A Nanobody on the Helix–Loop Face of a Bacterial Isomerase

A phenylalanine on a short helix gives this site its most distinctive feature: a broad, greasy aromatic ring that a binder can reach. Close by, another helix ends and runs into a loop, offering backbone groups for hydrogen bonding, then a threonine, a histidine and a glutamate. The target is 5-carboxymethyl-2-hydroxymuconate isomerase from Paenibacillaceae, and the binder is a nanobody, a single antibody domain. The effects on binding described here are estimates from modeled structures; none has been tested by experiment.

Target sequence: MEHWISKTRKIIGVGPNFKAFRAEKGITHSEDPFLFLKSPESLTTDEHIHLPLSLSEIICEVEMAVIIGKDAKHITEKDVPSIVAGYALVNDMTASAHFDTGRFKMFDRLTPVGPLVQEIDPCDVTLEMRVNGVLVQRDHTSQMLFSAHWLVSHISDIMTLREGDIILTGTPANPQYGKDGDTIELISPQLGYTKHTIHWGP

Starting nanobody sequence: QVQLVETGGGLVQPGGSLKLSCAASGSSISGYDMGWYRQAPGKQRELVATMTTSGKILSEDSVKGRFTISRDNAKNTVYLQMNSLKPEDTAVYYCNAVYPITYYLSYWGQGTQVTVSS

Predicted starting complex, target first:
């Protein structure tokens, strides 16, 4: 298990970034990504994700995460590889009953993350999610409106990036609710494989 | 939770006009980006026109000058005025609401059929 997780100070996520997911939502008029923060306390490598019933529901979203390896601000796209530690599969879970209070990304354990992978091209990554063995999400990072390098560069103009920080790059169309007992598989030929099971209850 | 119901579709001759209505319930549309999409048989759903909460409009090039989106927040209703209709405008027309601030919550109506033929 990677010690870089203990260094994470912030997780920056993006709203709909894959073209098919944007079309599914009817989003046609943003040139600037919607950004949000998740707490480092949301990170988990546990295979069994225990969620309190008070959350009511969650949505599972396969994404590629960029793990920052070196402090940076105002970095250009071409220089981004020099500050990246690697990439990982991640489930960017959303507490969908909490949109109206702004808490929809704030809860513990809502960011299951896979092992760090190096030496891949983030523009050439296939992401899949399966729920109980059924394929539900699949897309390729070439279909992102904002590329991973672009996102890192853009965010570095907003805030200082520190070693261990994580940037989530968006999810494909058709994210899925996670029900009690669901097995969630995140799959990528480039990023590997991560599995976790959702447990609702006391 | 927003529920959307489209009305106003029907059969019309080329060159004619129709006005579609989308009545919303469950929430005020004032906080939503509203839109109209259409889907012809065997084709993917495509944009017709959208309007942001601030009133910014985006329309597909093939309908510019012929179709006008508008909203009435007091009636919780969005409209599509369709003029100079052509046979290629034949499709099911769908209303869409997107909440732009909170992770782009998105809702779709069940659609209303528009058929343009002589």
């Amino acid at each position: 298990m990677e010690h870089w997780i203990s260094k994470t100070r912030k997780i920056i996520g993006v709203g709909p970034n894959f073209k098919a997911f944007r079309a599914e939502k009817g989003i046609t008029h943003s040139e600037d990504p919607f950004l949000f923060l998740k707490s480092p306390e949301s990170l988990t490598t546990d295979e069994h994700i225990h969620l309190p019933l008070s959350l009511s529901e969650i949505i599972c979203e396969v994404e590629m995460a960029v793990i920052i390896g070196k402090d940076a601000k105002h970095i250009t796209e071409k220089d981004v590889p020099s500050i990246v530690a690697g990439y990982a599969l991640v489930n960017d879970m959303t507490a969908s009953a909490h949109f109206d209070t702004g808490r929809f990304k704030m809860f513990d354990r809502l960011t299951p993350v896979g092992p760090l992978v190096q030496e891949i091209d983030p523009c050439d990554v296939t992401l899949e999610m399966r729920v109980n063995g059924v394929l539900v999400q699949r897309d390729h990072t070439s279909q992102m409106l904002f590329s991973a390098h672009w996102l890192v560069s853009h965010i570095s103009d907003i805030m200082t990036l520190r070693e261990g920080d994580i940037i989530l790059t968006g999810t494909p169309a058709n994210p899925q609710y996670g029900k009690d007992g669901d097995t969630i598989e995140l799959i990528s030929p480039q990023l590997g494989y991560t599995k976790h099971t959702i447990h609702w209850g006391p | 939770q927003v529920q959307l119901v489209e009305t106003g579709g029907g059969l019309v001759q080329p060159g004619g006009s129709l006005k579609l209505s989308c009545a919303a319930s469950g929430s005020s549309i004032s906080g939503y980006d509203m839109g109209w999409y259409r889907q012809a048989p065997g084709k993917q759903r495509e944009l017709v026109a959208t309007m942001t909460t601030s009133g910014k409009i985006l329309s597909e090039d093939s309908v510019k000058g012929r179709f006008t989106i508008s909203r009435d927040n007091a009636k919780n209703t969005v409209y599509l005025q369709m003029n100079s209709l052509k046979p290629e405008d034949t499709a099911v027309y769908y209303c869409n609401a997107v909440y732009p601030i909170t992770y782009y919550l998105s809702y779709w109506g069940q659609g209303t059929q528009v058929t343009v033929s002589s």

Residues are numbered sequentially along each chain, not by an antibody scheme. The distinctive phenylalanine is target F99; the helix end is target A23 to K25, and the loop after it includes target G26, T28, H29 and E31. In the starting model, framework residues Y37 and W108 of the binder hydrogen-bond to the backbone of target G26 and E24. CDR2 lies over T28 and H29, while CDR3 reaches F99 and K25. Each design below alters one binder residue in the parent sequence, meaning the best design so far, and replaces the parent only if it is predicted to bind better.

The first design carries the change T53I in CDR2. T53 makes no steady contact with the target. The predicted verdict is an equivalent binder, and the parent sequence stays as it was. I53 finds no steady contact either, and neighboring T52 loses its packing on target H29. The added greasy bulk probably has nothing to rest against.

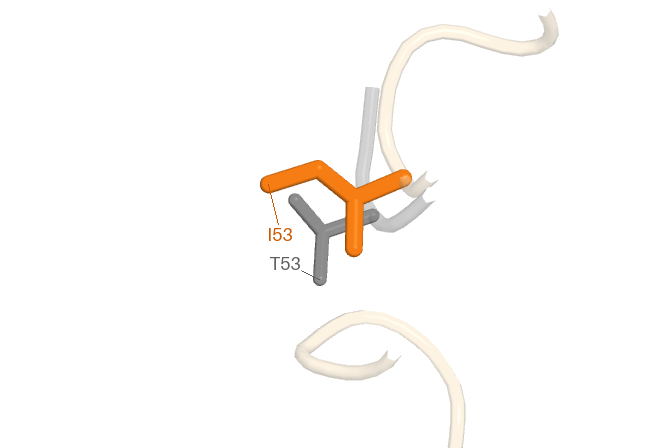
Close-up of T53I, with the old side chain gray and the new one orange; target residues are blue in these views, but none is close enough to be drawn here. Dashes in these pictures mark polar contacts in a single prediction; the text goes by what most predictions agree on, which may be fewer bonds.

The next design carries T50S, also in CDR2. T50 hydrogen-bonds to target T28. Following T50S, the modeled complex shows improved binding, and S50 enters the parent sequence. S50 keeps the hydrogen bond to T28. Serine has the same hydroxyl as threonine but one methyl group fewer, so the likely gain is a slightly roomier fit around an unchanged polar contact.

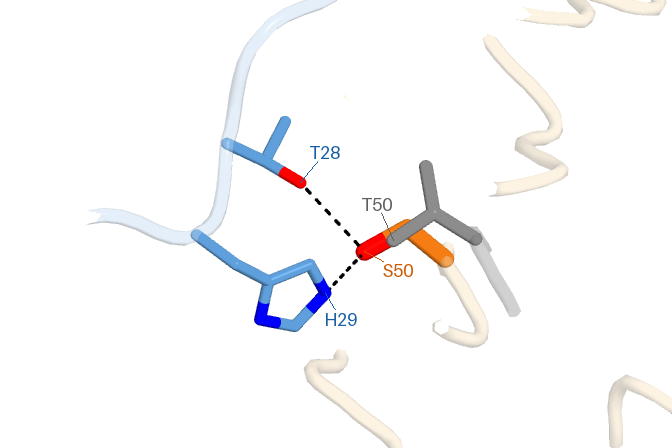
Close-up of T50S beside target T28 and H29.

L105M tests a CDR3 position where leucine packs against target F99. The outcome for engagement of the target is, by prediction, no change, and L105 is kept. M105 packs on the same ring. Both side chains are greasy and similar in size, which probably explains why one can stand in for the other.

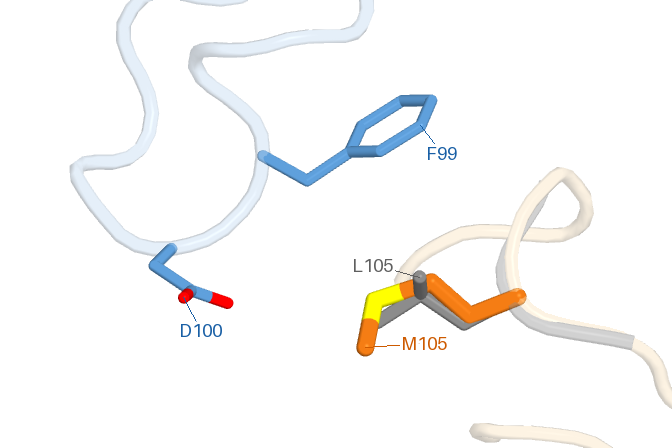
Close-up of L105M beside target F99 and D100.

S50P returns to the CDR2 position that now holds serine, with its hydrogen bond to target T28. Introduced into this binder, S50P is predicted to be a severe setback for binding, and the parent keeps S50. The modeling finds no reliable placement for the variant, so its contacts cannot be read. Proline has no hydroxyl to replace serine's and also stiffens the backbone; either could contribute.

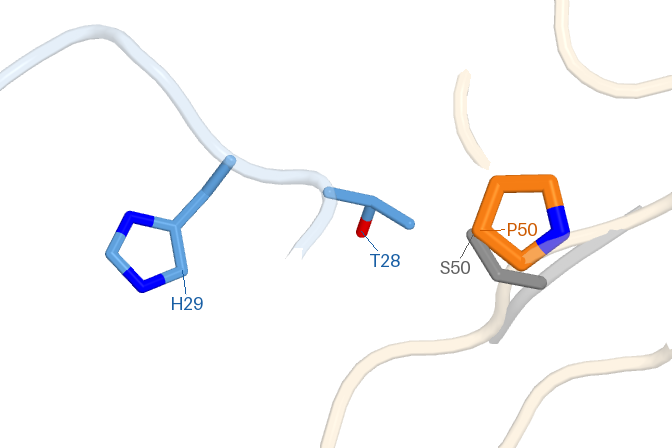
Close-up of S50P beside target T28 and H29.

T102G strips a CDR3 residue of its side chain. T102 packs on two target rings, F99 and F104. In this variant, the binder's predicted hold on the target is stronger, and G102 joins the parent sequence. G102 itself has only a marginal contact with target F34. The larger differences are next door: Y103 of the binder now packs on target I59 and T94 and hydrogen-bonds to E61, though it leaves P16. I101 gives up its packing on F34, and Y104 its hydrogen bond to E61. Glycine's small size and flexibility may let the loop settle this way.

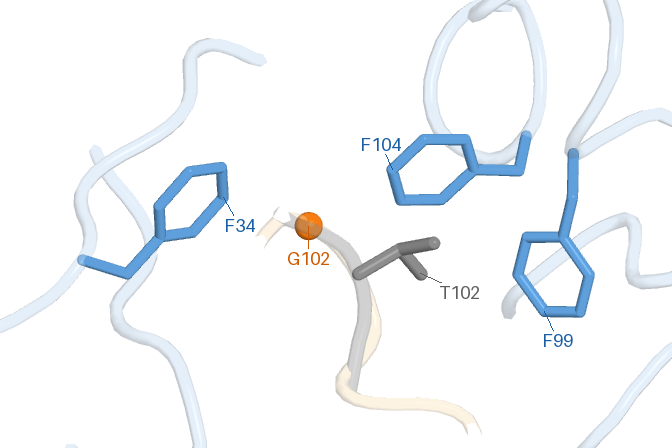
Close-up of T102G beside target F34, F99 and F104.

D33H alters CDR1, where the aspartate only grazes target H29. In terms of binding the target, D33H presumably makes the binder far inferior to the parent sequence, so D33 remains. No dependable pose emerges for the variant. So slight a contact does not explain so large a loss, although the change does remove a negative charge and add a bulkier ring.

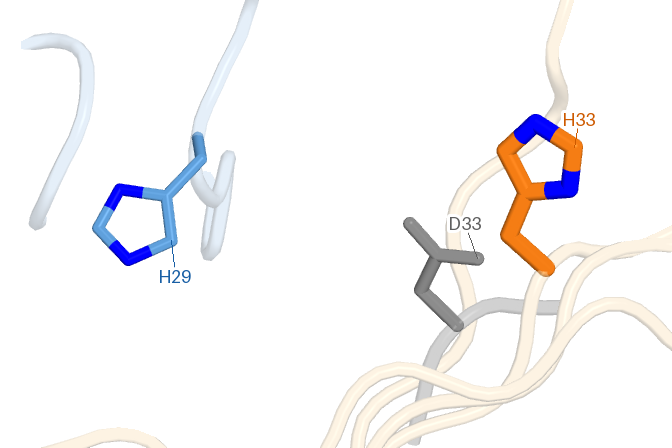
Close-up of D33H beside target H29.

Y103F removes a single hydroxyl from CDR3. Y103 packs on target I59, T94 and F99 and hydrogen-bonds to E61. The predicted verdict is an impaired binder, and Y103 stays. F103 still packs on T94 and F99, and adds target F104 and K105, but the contact with I59 and the hydrogen bond to E61 are gone. Phenylalanine cannot supply that bond, which is the likeliest source of the loss.

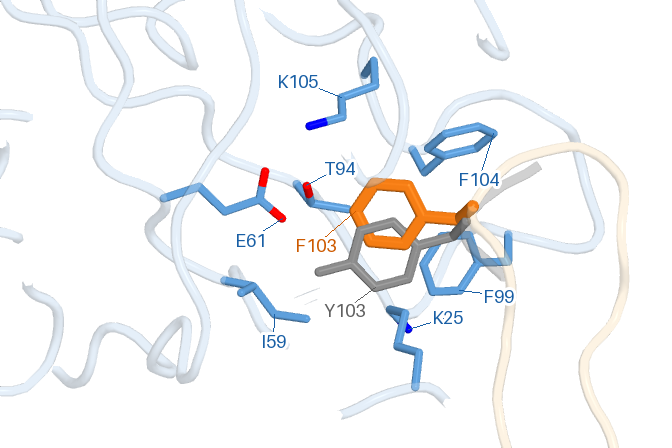
Close-up of Y103F beside target K25, I59, E61, T94, F99, F104 and K105.

T52N changes a CDR2 residue that packs on target H29. Following T52N, the modeled complex shows improved binding, and N52 is carried forward. N52 still packs on H29, and L58 of the binder now packs there too. Asparagine's longer polar side chain may suit the histidine better, though the contacts alone do not settle the reason.

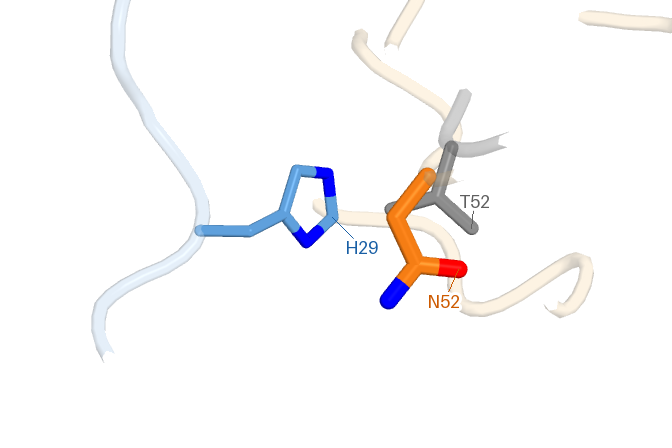
Close-up of T52N beside target H29.

Y104F takes a hydroxyl from the neighbor of Y103. Y104 packs on target P16, I27 and F34, and its backbone hydrogen-bonds to K25. The outcome for engagement of the target is a predicted improvement, and F104 enters the parent sequence. Every one of those contacts remains. In the parent, the tyrosine hydroxyl has no recorded partner on the target, so losing it probably costs nothing and leaves a greasier ring in a largely greasy pocket.

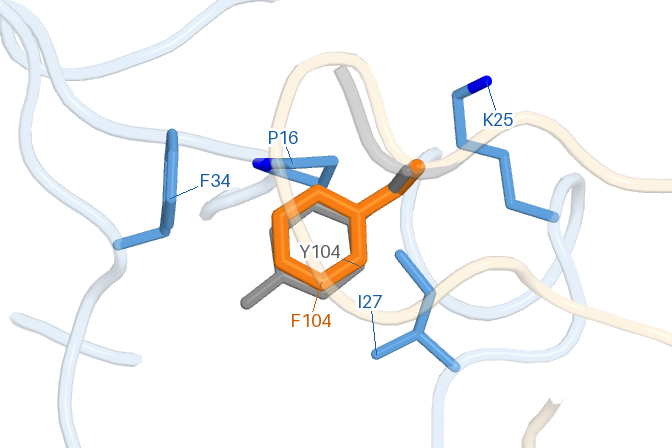
Close-up of Y104F beside target P16, K25, I27 and F34.

M51T shortens a CDR2 side chain that brushes target H29. Introduced into this binder, M51T is predicted to be a neutral change for binding, and M51 is retained. T51 touches H29 just as lightly. With so little contact at stake, the identity of this side chain probably matters little.

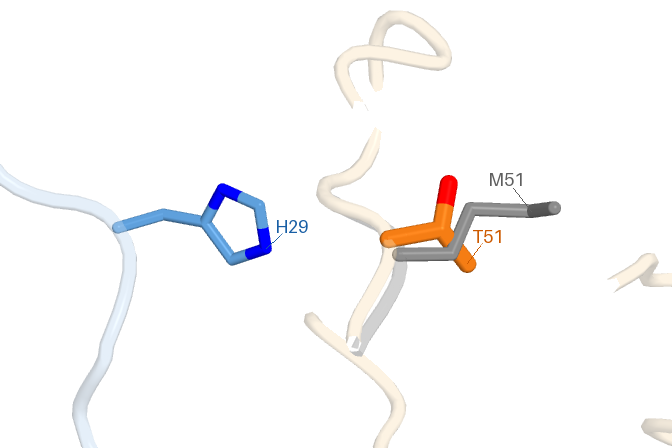
Close-up of M51T beside target H29.

I57P places a proline in CDR2, where the isoleucine has a marginal contact with target H29. In this variant, the binder's predicted hold on the target is weaker, and I57 stays. P57 makes no steady contact, and neighboring K56 loses its salt bridge with target E31. Proline's rigid backbone may disturb the strand of residues around it, costing that charge pairing.

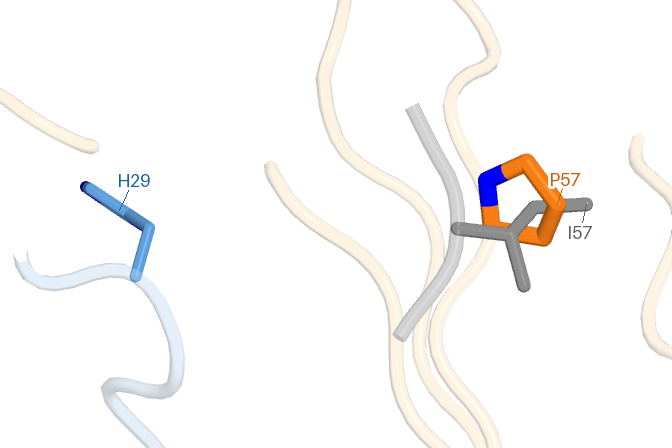
Close-up of I57P beside target H29.

L58I exchanges one greasy CDR2 side chain for another. L58 packs on target T28 and H29. In terms of binding the target, L58I presumably makes the binder on par with the parent sequence, which keeps L58. I58 packs on H29 but no longer on T28. The two side chains are equal in size and greasiness, which fits the small effect.

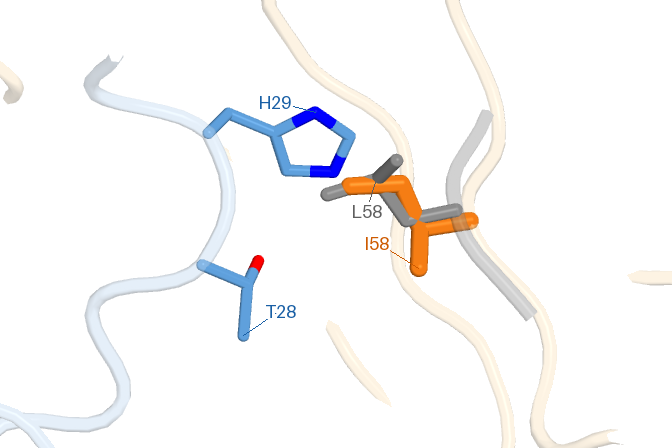
Close-up of L58I beside target T28 and H29.

Y99R puts a positive charge in CDR3, where the tyrosine has no steady contact with the target. The predicted verdict is an equivalent binder, and Y99 is retained. R99 does form a salt bridge with target D100. The new attraction may be offset by the cost of stripping water from two charged groups.

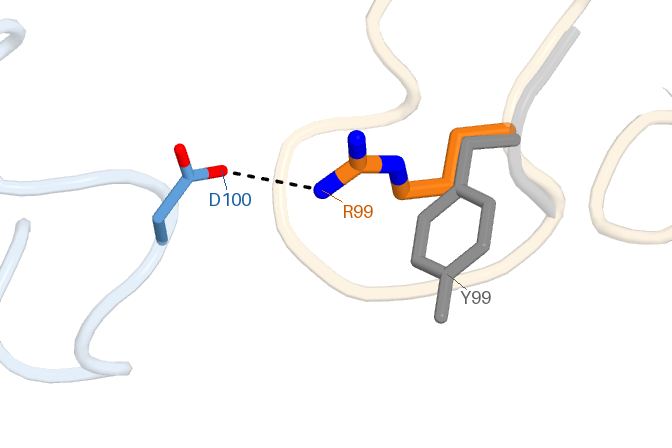
Close-up of Y99R beside target D100.

I57V trims the isoleucine that grazes target H29. Following I57V, the modeled complex shows unchanged binding, and the parent keeps I57. V57 makes the same faint contact. Valine is only slightly smaller and just as greasy, so little is disturbed.

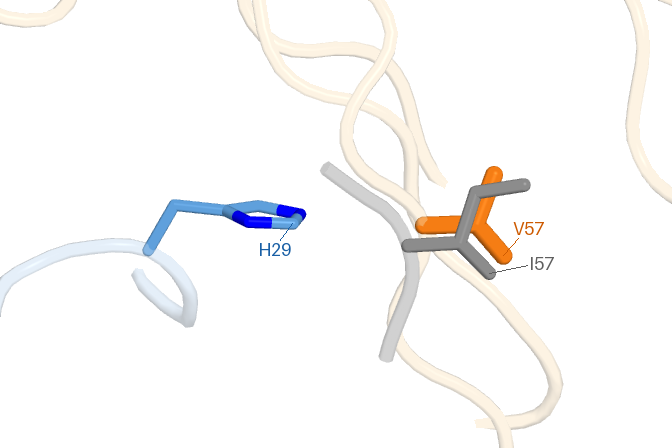
Close-up of I57V beside target H29.

S106R enlarges a CDR3 residue whose side chain hydrogen-bonds to the backbone of target K25 and packs on that lysine. The outcome for engagement of the target is predicted to be a large loss, and S106 remains. No trustworthy pose is found. Arginine is far bulkier than serine and brings a positive charge up to a lysine, so crowding and repulsion are both plausible causes.

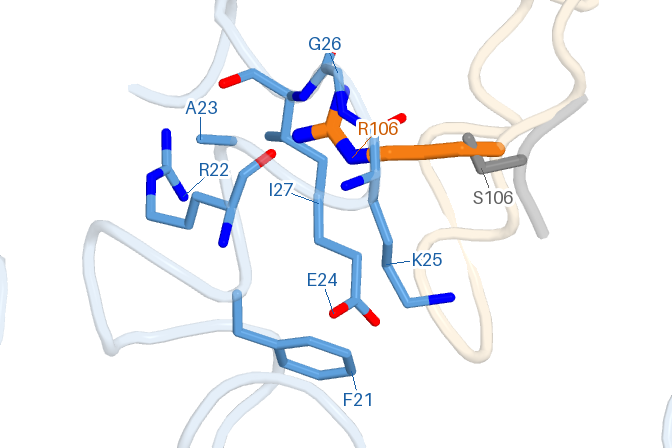
Close-up of S106R, laid onto the earlier design's pose, beside target F21, R22, A23, E24, K25, G26 and I27.

L58H replaces the leucine that packs on target T28 and H29 with a polar ring. Introduced into this binder, L58H is predicted to be a severe setback for binding, and L58 stays. The variant yields no pose that can be relied on. Histidine is more polar than leucine and may sit poorly where a greasy side chain is wanted, beside another histidine.

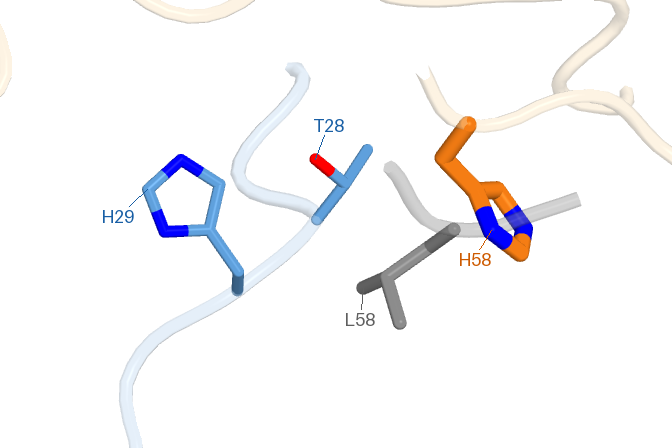
Close-up of L58H beside target T28 and H29.

The best design overall therefore carries T50S, T102G, T52N and Y104F, and is predicted to bind far better than the starting nanobody.

Final nanobody sequence: QVQLVETGGGLVQPGGSLKLSCAASGSSISGYDMGWYRQAPGKQRELVASMNTSGKILSEDSVKGRFTISRDNAKNTVYLQMNSLKPEDTAVYYCNAVYPIGYFLSYWGQGTQVTVSS

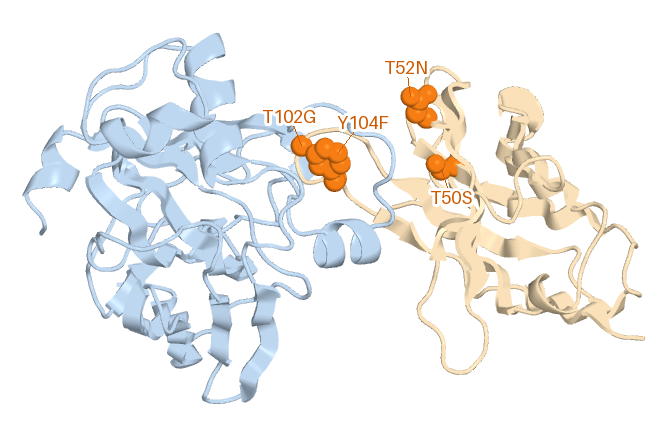
The whole final complex, with the target pale blue, the binder pale orange, and the side chains that differ from the start shown as orange spheres.

What this target wants, as far as the predictions go, is a binder that matches each patch in kind. Over target T28 and H29, they favor a small hydroxyl side chain at position 50, asparagine at 52, and a greasy, branched side chain at 58, where leucine and isoleucine rank alike and histidine does badly. Position 57 accepts isoleucine or valine but not proline, and proline also fails at 50, so this stretch of CDR2 is a poor place for it. K56 is worth protecting for its salt bridge with E31.

In CDR3, the predictions favor tyrosine at 103, where its hydroxyl reaches E61, and phenylalanine at 104, against P16, I27 and F34. Similar rings thus have different needs. Glycine is favored at 102, perhaps because it frees its neighbors, and a greasy side chain at 105 suits F99. Position 106 should stay small and polar beside K25; a large positive residue there is to be avoided. D33 is also best left alone, although its contacts do not show why. Y37 and W108 hold the backbone of G26 and E24 in the final model, but no change tests them, so their importance is only inferred.